Side-chain recognition between a minibinder and the PpiC domain of SurA

The target was the PpiC domain of SurA from Colwellia psychrerythraea, a member of a family of periplasmic chaperones for outer membrane proteins. The site lay mainly on two helices and their neighbouring loops, and the binder was a helical miniprotein of 66 residues. Nothing was measured at the bench: all structures and effects on binding were computed.

Target sequence: NVEYHLGHILIEFPADASQEDLAAAKTRATKVVELLNDGSDFAKIAITSSGDANALKGGDLGWKNINEMPTLFSELINDKPKDTIVGPIRTGLGYSIVKVLD

Starting binder sequence: MKFLKKKLKKIKKALEKSPAKSDEDAFIVDSVGFMLNNPKISDKEKRARFALFVSFAIAKYERAAQ

Folding the sequences together gives this model.
Amino acid sequence: NVEYHLGHILIEFPADASQEDLAAAKTRATKVVELLNDGSDFAKIAITSSGDANALKGGDLGWKNINEMPTLFSELINDKPKDTIVGPIRTGLGYSIVKVLD
Amino acid sequence: MKFLKKKLKKIKKALEKSPAKSDEDAFIVDSVGFMLNNPKISDKEKRARFALFVSFAIAKYERAAQ
């Protein structure tokens, strides 16, 4: 039972996304990672930019069990220190960016 | 949502004139625009997220003025 305190930002693309829509979403998600690595506040970016239901909570997912996330994310997060940024990772809904909050 | 979009345009104009403008600011303004135009987001959530965005913008200008 390994749990991580995680933050999440989703940069959505539409269900009927064209190749242009996918590329635009990837570009925006890449910019999010760049901004975060340059010191931008994760919660601020989530509140203004995330399509996920947790946007108003600053992207805060709370504590998540390793089994509650896709294997790709768990492998990238495992043993990573606080403040690690993972992503952008393409999912069915868009590009996901995850931060290890604790 | 017409009121919030009008207010966003005013904030965008003020930001374009600010010497403290950054890539983060440009990205956030564009993102708020997308959020206000997203039909999946309720008007209640749009108003809440916009209010938080405004508070961030005010805090930034206050720091830049120091």

In the starting model, binder helix 2 set Phe27 against target Arg28, Lys31, Val32 and Leu35, and Ile28 against target Lys44, Ile45 and Thr48. Binder Asp23 and Glu24 formed salt bridges with target Lys31 and Lys44, respectively. From binder helix 3, Arg49 hydrogen-bonded to the target backbone at Ile47 and Ser50. Each variant was made from, and compared with, the best design so far, called the template.

The F3K+I28V variant was predicted to bind about as tightly as the starting template. Binder position 3, in helix 1, had no steady contact with the target as either residue. At position 28, valine, one carbon shorter than isoleucine, kept target Thr48 but no longer reached Lys44 or Ile45. Binder Phe56 also lost its packing on target Ile47 and Thr48, while binder Glu24 settled against target Ser40 and Lys44, perhaps in compensation. The template was retained.

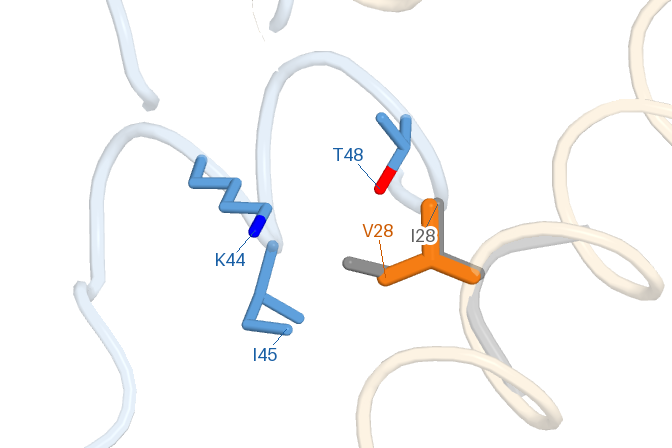
I28V beside target Lys44, Ile45 and Thr48, with the old side chain in gray, the new one in orange and target residues in blue. Dashes in these pictures mark polar contacts in a single prediction; the discussion ignores those that don't recur across predictions.

For E24D+F27L+V32Q+F34D, predicted affinity was sharply down. In the template, these helix 2 residues had supplied the salt bridge to target Lys44, aromatic packing around target Arg28 and a nonpolar contact with target Thr48. The variant could not be placed reliably on the target, so its contacts were unknown. Removing two rings while shortening an acid and adding polarity plausibly spoiled the fit, but no single mutation could be blamed. None was kept.

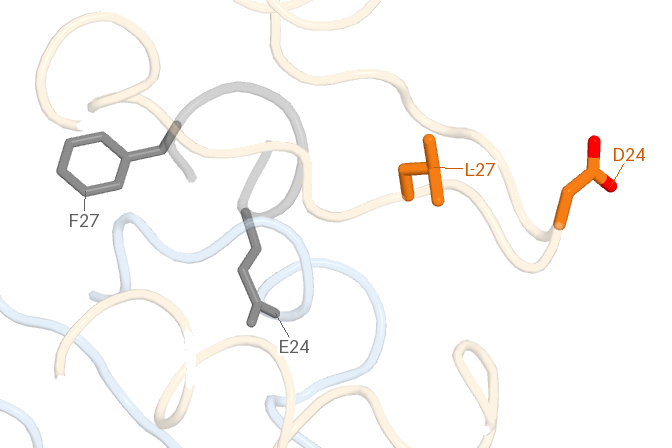
F27L and E24D, with the template superimposed on the variant's pose and no target residue near enough to draw.

Assessed against the target, D23E+I28V was expected to bind about as strongly as the template, which stayed in place. Binder Glu23 preserved both the packing and the salt bridge that aspartate had made with target Lys31, suggesting that the flexible lysine could accommodate either length of acid. Binder Val28 again touched only target Thr48, and binder Phe56 again drew away from target Ile47 and Thr48.

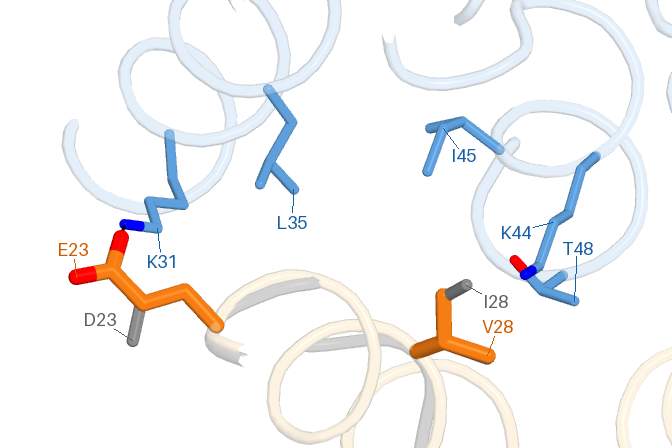
I28V and D23E with target Lys31, Leu35, Lys44, Ile45 and Thr48.

When F34R+I58T was applied to the binder, predicted binding rose slightly. Arg34, in helix 2, lay against target Arg28 as phenylalanine had done, though it brought two positive charges close together. Arginines can stack through their flat guanidinium groups, which may have made this tolerable. Binder position 58, in helix 3, made no lasting contact before or after. The contacts did not explain the gain, and both mutations passed into the new template.

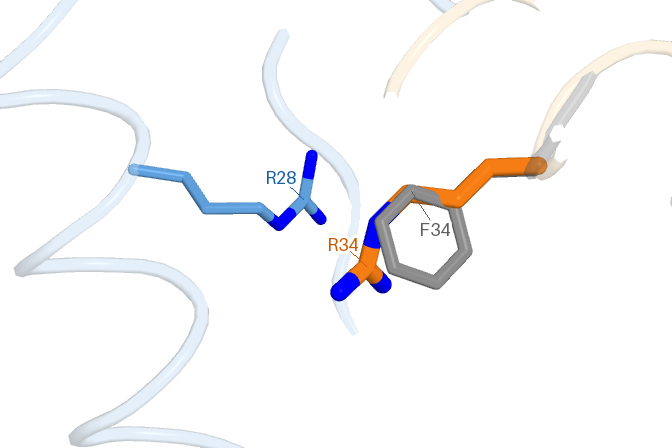
F34R beside target Arg28.

Modelled binding after I28V+K44A was essentially the same. The binder's own Lys44, in helix 3, had no steady partner on the target, nor did the alanine replacing it. Val28 gave up target Lys44 and Ile45, and binder Phe56 lost target Thr48. Possibly offsetting this, binder Glu24 gained packing on target Ser40 and Lys44, and binder Asp30 formed a salt bridge with target Arg28. Neither mutation was carried forward.

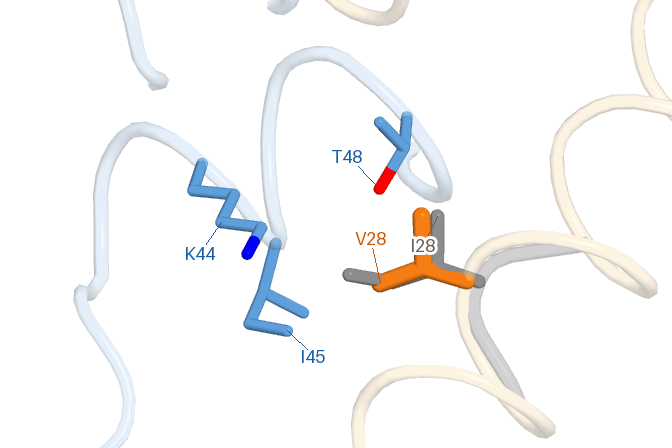
I28V with target Lys44, Ile45 and Thr48.

In the D30W+R49M variant, the computed association with the target was far weaker than in the template. Binder Asp30, in helix 2, had only grazed target Arg28, whereas Arg49 had hydrogen-bonded to the target backbone and rested on target Leu56. Methionine cannot donate such side-chain hydrogen bonds, a likely source of the loss, although the bulky tryptophan may also have interfered. No dependable pose emerged, and the variant was set aside.

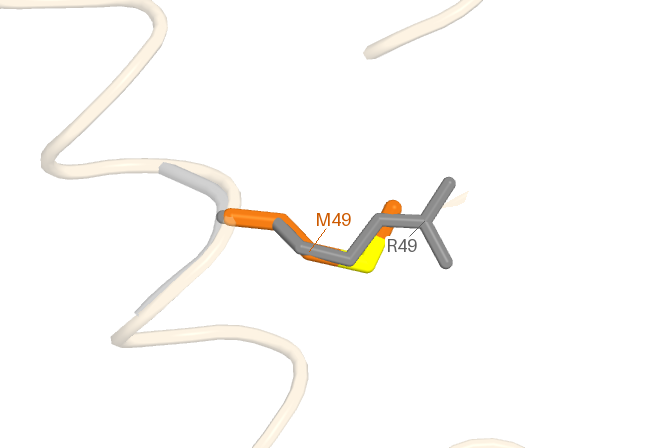
R49M, with the template overlaid on the variant's pose and no target residue within drawing distance.

The complex with V29I+L52Y+S55A was predicted to be about as tight as that with the template. In binder helix 3, Tyr52 kept the leucine's contact with target Ile47 and extended to Leu56, while binder positions 29 and 55 stayed out of steady contact. Binder Glu24 gained packing on target Lys44, but binder Phe53 and Phe56 lost target Thr48 and Ile47, respectively. Packing seemed to have been redistributed without net benefit, and the template stood.

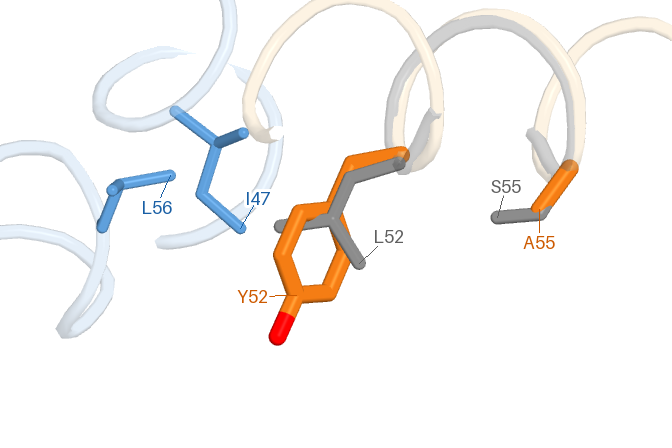
L52Y and S55A with target Ile47 and Leu56.

For D23W+S31Y+R34Y+A48L, computed affinity fell steeply. In the template, binder Asp23 had paired with target Lys31, Ser31 had hydrogen-bonded to target Ser49, Arg34 had lain against target Arg28, and Ala48 had touched target Leu56. The variant had no well-defined binding position and was dropped. Enlarging two small interface residues may have caused crowding, and tryptophan could not replace a salt bridge, but these effects were not separated.

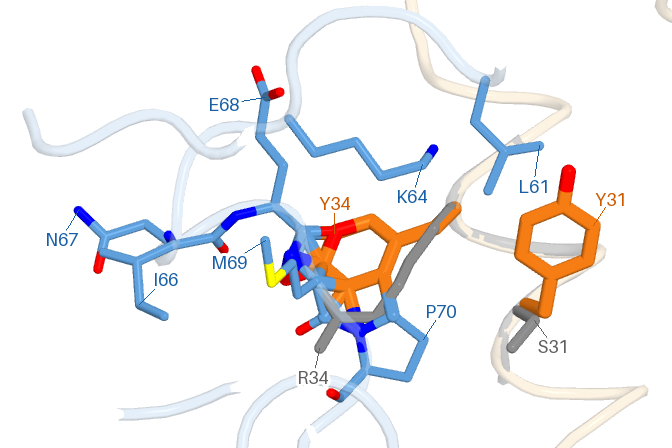
R34Y and S31Y, with the template superimposed on the variant's pose, near target Leu61, Lys64 and Ile66 through Pro70.

The K21F+A57V+T58I variant was expected to bind the target more strongly than the template. Binder position 21 lay in a loop and positions 57 and 58 in helix 3, and none engaged the target steadily before or after, so the contacts offered no explanation. All three mutations increased hydrophobicity and might have acted through the binder's own packing. This variant became the template, with isoleucine restored at position 58.

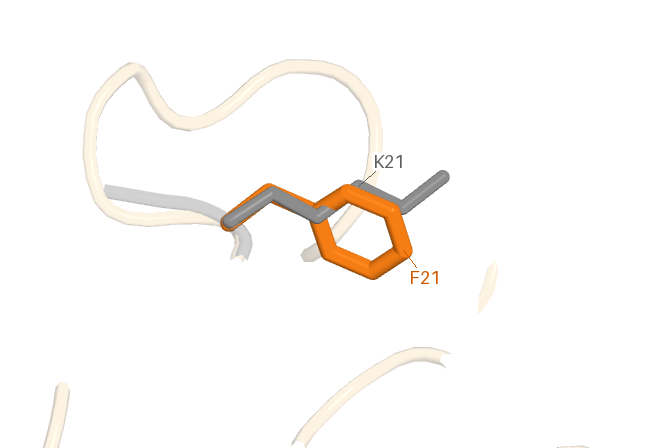
K21F, with no target residue close enough to be shown.

With I28V+S55G applied, predicted binding stayed roughly flat. Binder Val28 held only target Thr48, releasing Lys44 and Ile45, while binder Glu24 packed against target Ser40 and Lys44 and binder Asp30 paired with target Arg28. Binder position 55 had no steady target contact as serine or glycine. Although glycine generally destabilizes helices, the pair showed no net cost. The template was unchanged.

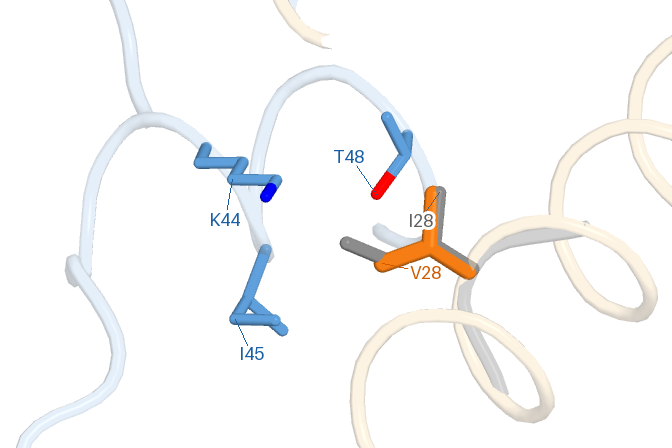
I28V and the target residues Lys44, Ile45 and Thr48.

Predicted binding after F27V+V32Q+R34Y was much weaker. Binder Val27 still touched target Lys31 and Leu35 but lost target Arg28 and Val32, which the ring had reached. Binder Gln32 exchanged packing on target Thr48 for a hydrogen bond to its backbone, and binder Tyr34 remained against target Arg28.

Elsewhere, binder Asp23 lost its salt bridge, and binder Ile28 and Ala48 parted from target Lys44 and Leu56, respectively. New contacts from binder Glu24 to target Leu35 and Ile45, and a hydrogen bond from binder Asn38 to target Glu12, evidently did not compensate. Reduced nonpolar packing along helix 2 was a reasonable explanation, though no mutation was isolated. The template was kept.

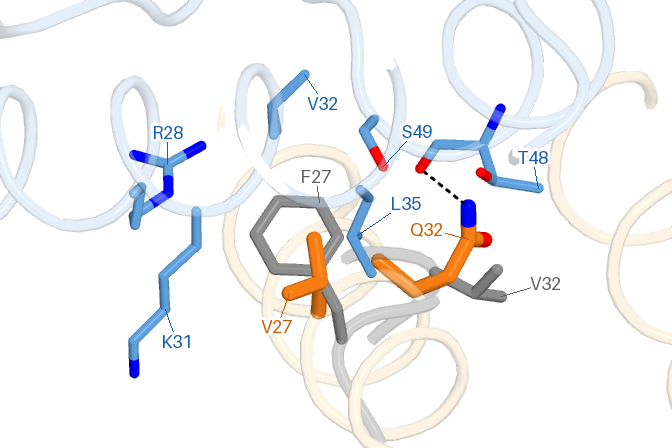
F27V and V32Q with target Arg28, Lys31, Val32, Leu35, Thr48 and Ser49.

In the F21K+K44A+I58T+Y61L variant, the modelled association was slightly stronger than in the template. Neither the old nor the new residues, in the binder's loop and helix 3, made steady contact with the target, leaving the gain unexplained. Because F21K and I58T reversed mutations from the previous improvement, neither Phe21 nor Ile58 appeared to be required. All four mutations were carried forward.

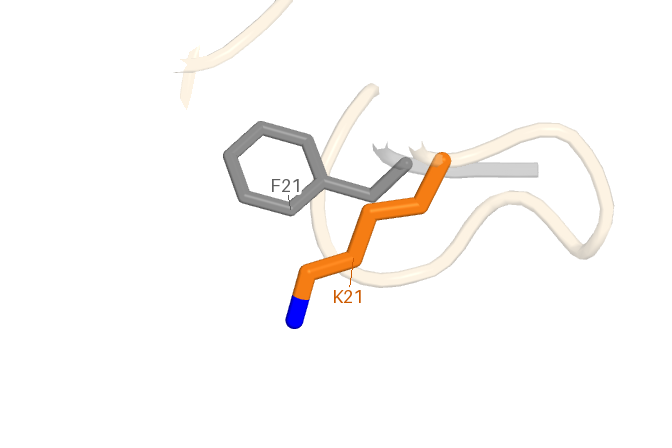
F21K, with no target residue near enough to draw.

The complex with D23M+E24Y+N38K+R49M was predicted to be far less tight than that with the template. The mutations removed the acids that had paired with target Lys31 and Lys44, along with the arginine that had bonded to the target backbone. Binder Asn38, in a loop, had only brushed target Glu12. The model found no convincing placement, consistent with the loss of several orienting polar contacts at once, and the variant was not adopted.

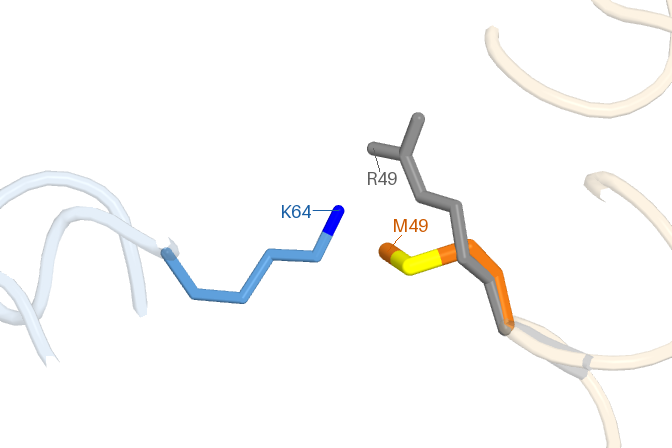
R49M, with the template overlaid on the variant's pose, near target Lys64.

For K17A+I28V+L52I+V57A, computed affinity was about level. Binder Ile52 packed against target Ile47 as leucine had, while positions 17 and 57 had no steady target contact in either form. Binder Val28 retained only target Thr48, and binder Phe56 lost target Ile47 and Thr48. Reverting position 57 carried no evident cost here, which cautioned against crediting Val57 alone for the earlier gain. The template remained.

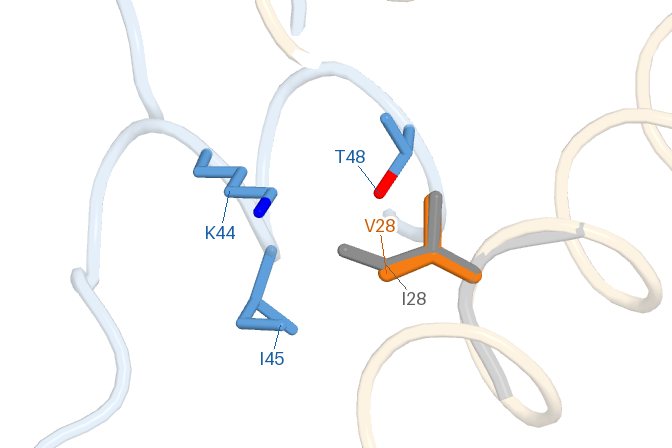
I28V alongside target Lys44, Ile45 and Thr48.

The best design was therefore the template produced by F21K+K44A+I58T+Y61L. It differed from the start by F34R+K44A+A57V+I58T+Y61L and was predicted to bind far better, with a confidently modelled interface. Of the changed residues, only Arg34 steadily touched the target, so direct contacts explained little of the improvement.

Final binder sequence: MKFLKKKLKKIKKALEKSPAKSDEDAFIVDSVGRMLNNPKISDAEKRARFALFVSFVTAKLERAAQ

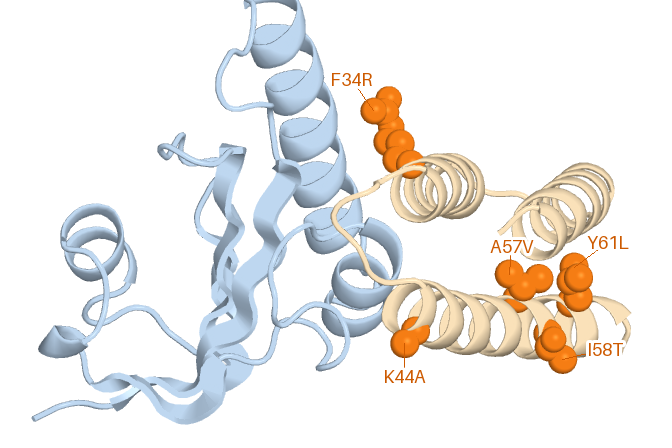
The final complex, with the target in pale blue, the binder in pale orange and side chains that differ from the start as orange spheres.

The predictions favored a binder with a nonpolar face bordered by polar contacts. On helix 2, this meant an aromatic ring at position 27 spanning target Arg28, Lys31, Val32 and Leu35, aliphatic residues at 28 and 32 against target Thr48, and a small hydrogen-bonding residue at 31 for target Ser49. Acids at binder positions 23 and 24 matched target Lys31 and Lys44, and arginine or phenylalanine at 34 covered target Arg28. On helix 3, Arg49 bonded to the target backbone, Glu45 and Ala48 met target Leu56, and Leu52, Phe53 and Phe56 covered the patch around target Ile47 and Thr48.

The models tolerated glutamate at binder position 23, valine at 28 and tyrosine or isoleucine at 52, without evident benefit. They disfavored combinations that shrank binder Phe27 while making binder Val32 polar, put bulk at Ser31 and Ala48, or replaced Arg49, with or without the two acids. Since every variant carried several mutations, these preferences were firmer for the combinations than for any one residue.